Client: A tyrosine on a strand sits amid the site on this target, a bacterial 3-keto-disaccharide hydrolase domain-containing protein. What suits a 72-residue minibinder there?

Target: MIRVTKAYAMRIATIGILPALCFLSPGFAKAEEIIPDTDQTTLLRGTARVSDGIRAVTGETDATGHGPITYYNVPFDEGTFSLSWKVEKEQSVAFVFDGKRNGKATHVLKVYVNGGPSKRSDENTLTLVTYDGSTRQKKKAKVVRHKHHADAGQWHEISVTFKGNQATVVVDRKTFTVTSERFRESIEKCGIGHFLETLQTKDVKIDTRT

Starting binder: SRRPVSSLTDDELRSLLRRAYEEGRAEAGPENKNSFQDFLGALGSSTSDDADDPDNPFGAMFRAMRRVLAAV

The predicted pose of the binder on its target:
Amino acid sequence: MIRVTKAYAMRIATIGILPALCFLSPGFAKAEEIIPDTDQTTLLRGTARVSDGIRAVTGETDATGHGPITYYNVPFDEGTFSLSWKVEKEQSVAFVFDGKRNGKATHVLKVYVNGGPSKRSDENTLTLVTYDGSTRQKKKAKVVRHKHHADAGQWHEISVTFKGNQATVVVDRKTFTVTSERFRESIEKCGIGHFLETLQTKDVKIDTRT
Amino acid sequence: SRRPVSSLTDDELRSLLRRAYEEGRAEAGPENKNSFQDFLGALGSSTSDDADDPDNPFGAMFRAMRRVLAAV
Repeated sequence: MIRVTKAYAMRIATIGILPALCFLSPGFAKAEEIIPDTDQTTLLRGTARVSDGIRAVTGETDATGHGPITYYNVPFDEGTFSLSWKVEKEQSVAFVFDGKRNGKATHVLKVYVNGGPSKRSDENTLTLVTYDGSTRQKKKAKVVRHKHHADAGQWHEISVTFKGNQATVVVDRKTFTVTSERFRESIEKCGIGHFLETLQTKDVKIDTRT
Repeated sequence: SRRPVSSLTDDELRSLLRRAYEEGRAEAGPENKNSFQDFLGALGSSTSDDADDPDNPFGAMFRAMRRVLAAV
């Protein structure tokens, strides 16, 4: 809630002197930095431990082969989700961004960061998957692939920014973009999933604009 | 009758998942260009219900995975 912050900002409709007001930006309050707390964090599958600001999820693949997913249940319209992650073993790491349609959670964007050293070309990708948002309607997910490699055993960074119809994905200082009209809708939760052994995360935050 | 997935080594599990991927890709046909690593990413970001969604680009692979893991 940024109502208190807006009380300190001048309303844009009352600003008529541009040179004197260039340091006052009534249309953009300070970005809110949201660090998800325990009540906003859920785990589907596996076990999580937090020590010294690092969340470690130890995977237990279920009988269908699915691994653990951590969800950060912090809704936003436009903003940036970011964190650092490290996997113990070479594997793909998935970032999931869900919206809501017809009262149900639905996928909006997934980002697969296919990490670890591999000589196979299909293993060295950053993959972006966009959805039209209906779990009950016939739809086609759109898939875009870029060459990318993220080593196991090292910390990597991701940020995903939603603004207008664009998602901007930055992984380890490389920038990737994808567009969808679905990105104009709210993001209800963000998540990270893995498959084998331990995933560590730190510095999780959601930075919104007012 | 079947081994729990938790008793598989990482190599055994990867091998079974590679087989599921190959079978599912064959079932999905030549238009499906998803890689094995994309399939693994989908596993880390999906629920078991996604296997039954006819619009899921990994659906055939998830269904093959059910068969392959059930046979262990």

Consultant: That is the target's Tyr112, which faces binder helix 2. Nothing here is measured in a lab: structures and outcomes alike are computed. Each trial is compared with the reference, the best design so far.

Client: Binder Gly41 grazes target Ser92, Ala94 and Tyr112, while loop residue Ser45 hydrogen-bonds to target Lys110. Suppose G41A and S45N were present. Would binding be poorer?

Consultant: Yes, it is predicted to be poorer, and no reliable pose emerges. Crowding or disrupted hydrogen bonds could be responsible.

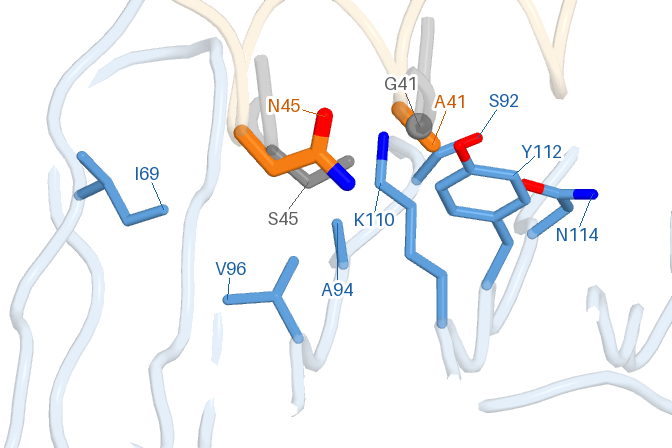
G41A and S45N near target Ser92, Lys110 and Tyr112, with old side chains gray, new ones orange and target residues blue. The close-ups each come from a single predicted structure, whose polar contacts are dashed; the text goes by what most predictions agree on, which may be fewer bonds.

Client: Imagine only S35T, where the binder's loop serine brushes target Arg145. How would affinity compare?

Consultant: Predicted affinity is roughly unchanged. Threonine makes the same marginal contact, so serine stays.

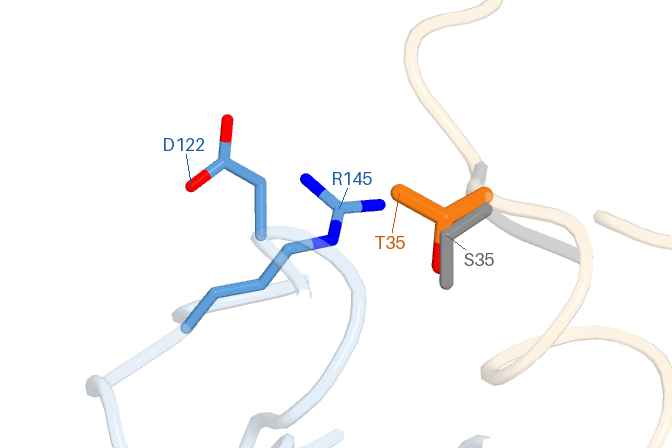
S35T beside target Asp122 and Arg145.

Client: Back at the helix 2 glycine facing target Ser92, Ala94 and Tyr112, is G41M a stronger binder?

Consultant: No, it is predicted to be far weaker and cannot be placed with confidence. Glycine probably lets the helix lie close against the target's strands, leaving no room for methionine.

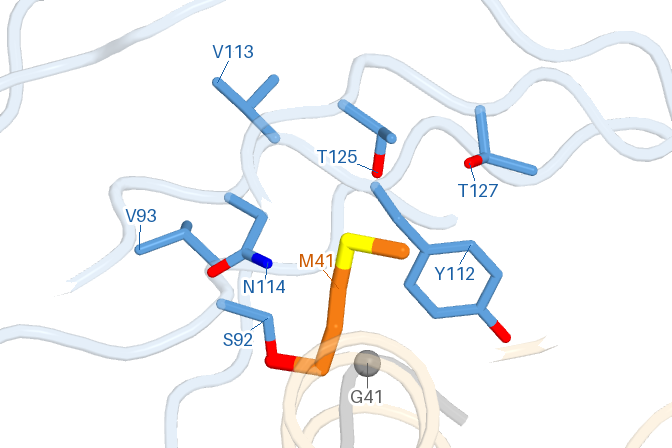
G41M among target Ser92, Tyr112 and Asn114.

Client: In helix 2, Asp38 packs against target Tyr112, hydrogen-bonds to Asn114 and Thr127, and forms a salt bridge with Arg145. Binder Ala42 skims target Lys110 and Tyr112. Would D38E with A42L make a poorer binder?

Consultant: Yes, a far poorer one in the prediction, with no dependable pose. Both larger side chains may overfill a tight space, though their effects cannot be separated.

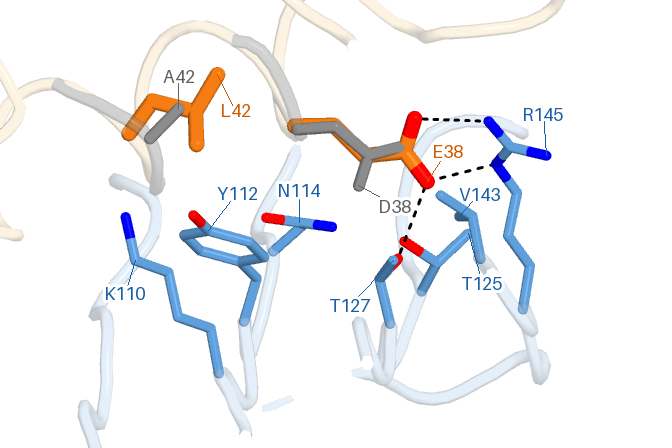
D38E and A42L near target Lys110, Tyr112 and Arg145.

Client: Gln37, on the same helix, hydrogen-bonds to target Ser92 and rests against Asn114 and Glu123. How would affinity compare with Q37S?

Consultant: Computed affinity is comparable, and glutamine stays. Serine keeps the backbone bond to target Ser92 and adds a bond to Glu123's backbone, perhaps offsetting the lost side-chain bond.

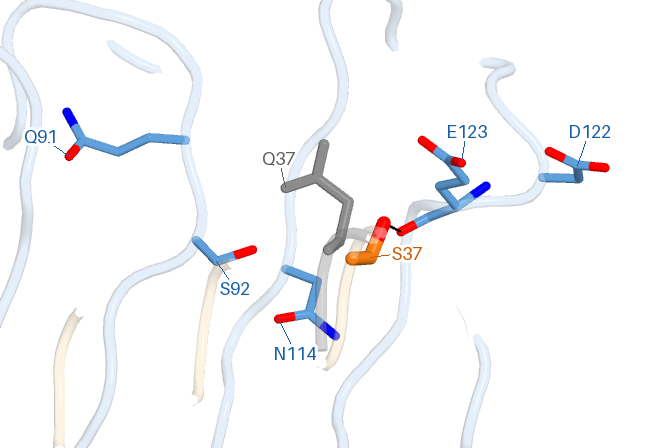
Q37S with target Ser92, Asn114 and Glu123.

Client: Val5, in a binder loop, leans on target Thr61 and Ala63. Is V5T stronger?

Consultant: No, it is expected to bind about as well. Threonine exchanges packing for hydrogen bonds to target Thr61, apparently an even trade. Valine remains.

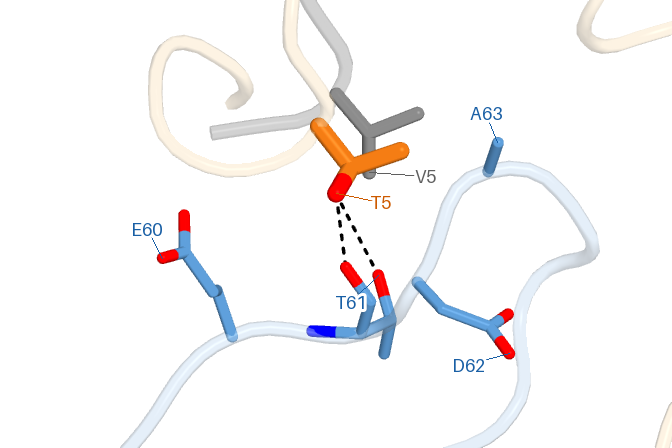
V5T beside target Thr61 and Ala63.

Client: Suppose D38Q alone replaced the aspartate bonded to target Asn114, Thr127 and Arg145. Would binding suffer?

Consultant: Yes, predicted binding is far poorer, without a convincing pose. Glutamine is longer and neutral, which suggests that this polar cluster needs aspartate's short reach, its charge, or both.

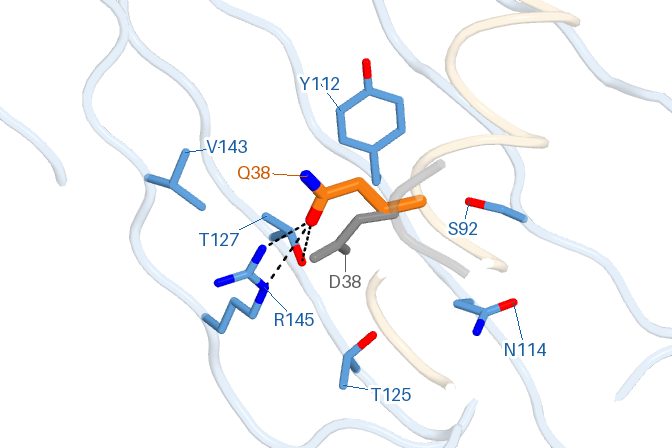
D38Q among target Asn114, Thr127 and Arg145.

Client: Leu17 in helix 1 lies against target Phe195. Imagine only L17A: how does affinity compare?

Consultant: Predicted affinity is higher, making this the reference. Alanine still meets Phe195, while binder Asp10 gains packing against target Leu196 and Glu197 but loses its salt bridge to Lys89. Some bonds to target Lys110 also go. A smaller side chain may let helix 1 settle differently.

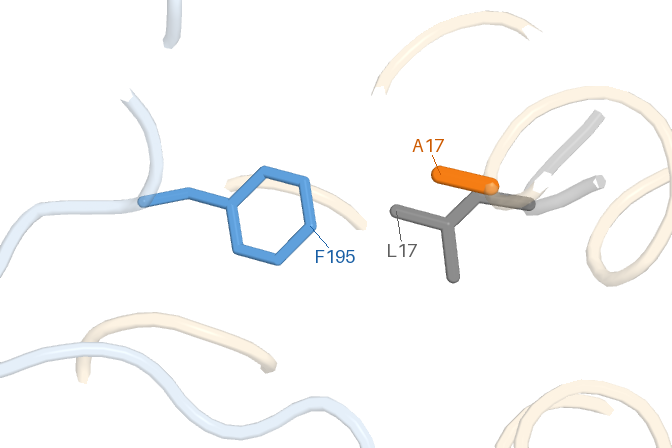
L17A against target Phe195.

Client: Arg14 in helix 1 hydrogen-bonds to the backbone of target Glu90, and Phe62 in helix 4 packs against target His66. Is R14D with F62N stronger?

Consultant: No, it is modelled as far weaker, with no trustworthy placement. Aspartate could lose arginine's bond and be repelled by Glu90, but either replacement might be responsible.

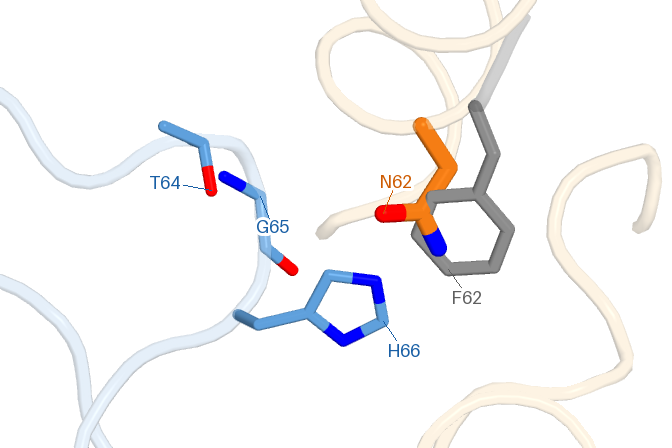
F62N near target Thr64, Gly65 and His66.

Client: Asp10 in helix 1 touches target Lys89, Leu196 and the similarly charged Glu197. Suppose D10L were present. Would the binder be poorer?

Consultant: Yes, poorer by prediction. Leucine removes the like-charge pairing but keeps only the Glu197 contact. These charged surroundings may prefer a polar side chain.

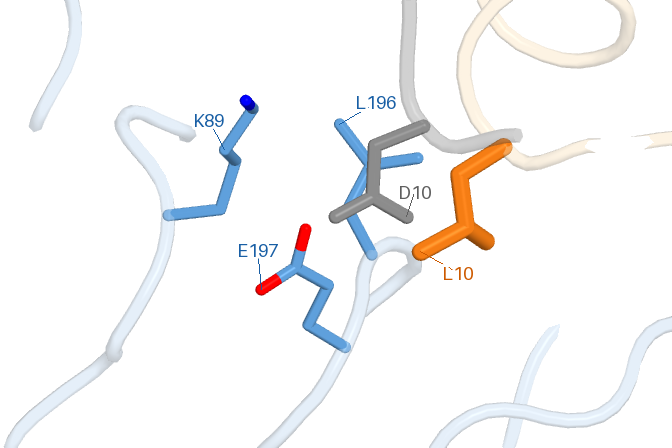
D10L with target Lys89, Leu196 and Glu197.

Client: Imagine D10N at that spot, together with F62L at the phenylalanine against target His66. How would affinity compare?

Consultant: Predicted affinity is far higher, and both replacements join L17A in the reference. Asn10 packs against target Leu196, Leu62 keeps the contact with target His66, and the binder regains bonds to target Lys110. Asparagine plausibly relieves repulsion while staying polar, but neither replacement can take the credit alone.

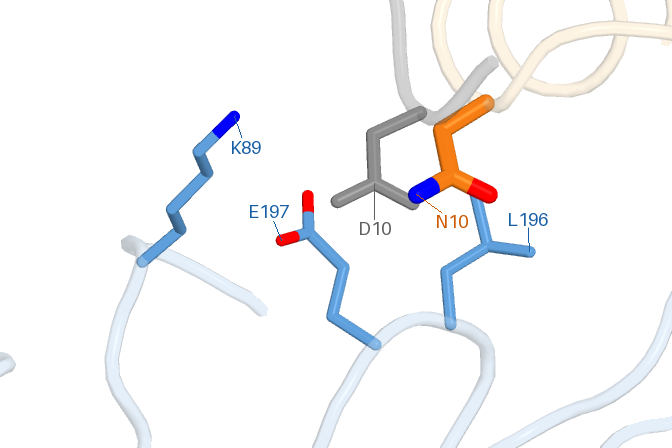
D10N with target Lys89, Leu196 and Glu197.

Client: With binder Leu62 now resting on target His66, is L62E stronger?

Consultant: Yes, it is predicted to be stronger and becomes the reference. Glutamate hydrogen-bonds to His66, whose ring nitrogens probably reward a polar partner more than packing alone. Elsewhere, binder Asn10 and Gln37 gain bonds to the target's backbone, while Ala17 loses its packing against target Phe195.

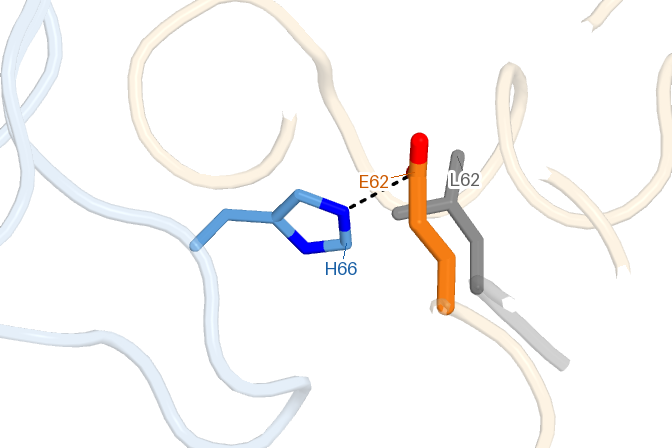
L62E beside target His66.

Client: Binder loop residue Phe58 sits against target Tyr112, and Glu62 has that bond to target His66. Would F58M with E62H make a poorer binder?

Consultant: Yes, computed binding is far poorer. Methionine finds no lasting contact, and the new histidine only grazes His66. Losing aromatic packing, the hydrogen bond, or both could explain it.

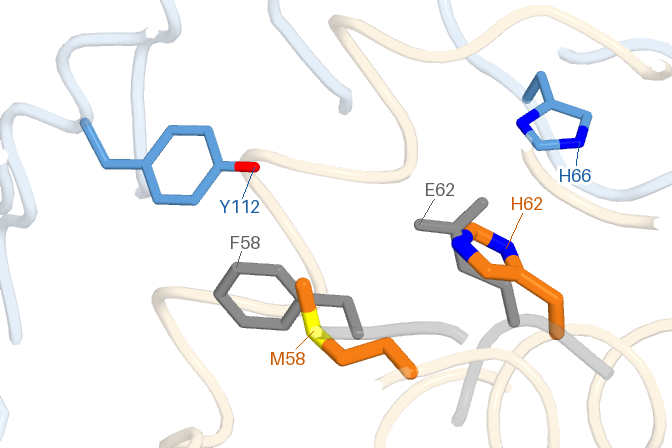
F58M and E62H with target Tyr112 and His66.

Client: Leu69 in helix 4 lightly touches the target loop from Asp62 to Gly65. How would a version with only L69Y compare?

Consultant: Its expected affinity is lower. Tyrosine packs against target Ala63 and Gly65, while binder Leu13 and Gln37 lose some contacts. The bulky ring may shift the binder, though the mixed gains and losses give no clear explanation.

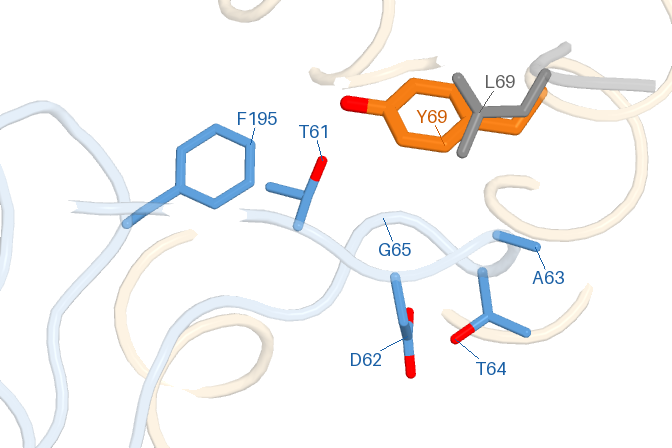
L69Y near target Ala63, Thr64 and Gly65.

Client: Gly44 in helix 2 skims target Gly67, Pro68, Ile69, Gly193 and His194. Is G44S stronger?

Consultant: No, it is predicted to be weaker. Serine meets target His194 and bonds to Phe195's backbone, but binder Asn10 and Arg14 lose their bonds to the target's backbone. Even a small side chain here may nudge the binder out of position.

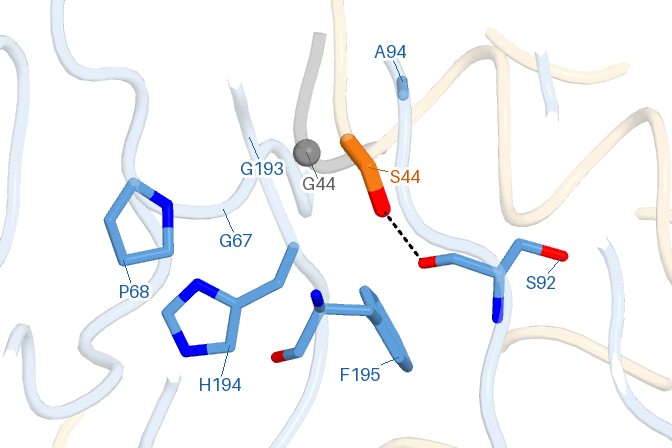
G44S among target Gly67, His194 and Phe195.

Client: Which design ranks highest overall?

Consultant: The one carrying D10N, L17A and F62E. Its interface is confidently modelled, and it is predicted to bind far better than the start.

Final binder: SRRPVSSLTNDELRSLARRAYEEGRAEAGPENKNSFQDFLGALGSSTSDDADDPDNPFGAMERAMRRVLAAV

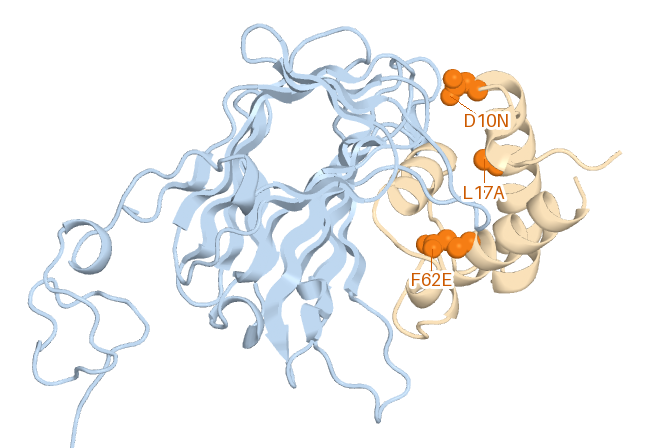
The final complex, with the target pale blue, the binder pale orange and side chains that differ from the start as orange spheres.

Client: What does this target want from a binder?

Consultant: The predictions favor a close-fitting helix 2, with aspartate at binder position 38 beside target Tyr112 and Thr127, and glycines at binder positions 41 and 44. Around it, they favor a small alanine at 17 and a glutamate at 62 that bonds to target His66. Less certainly, since the evidence comes from paired replacements, they favor a neutral, polar asparagine at 10, arginine at 14 and an aromatic ring at 58. Binder positions 5, 35 and 37 tolerate the small polar replacements tried.

They argue against adding side chains at those glycines, and against glutamine at 38, leucine at 10 or tyrosine at 69. A new local contact can come at the cost of others across the interface.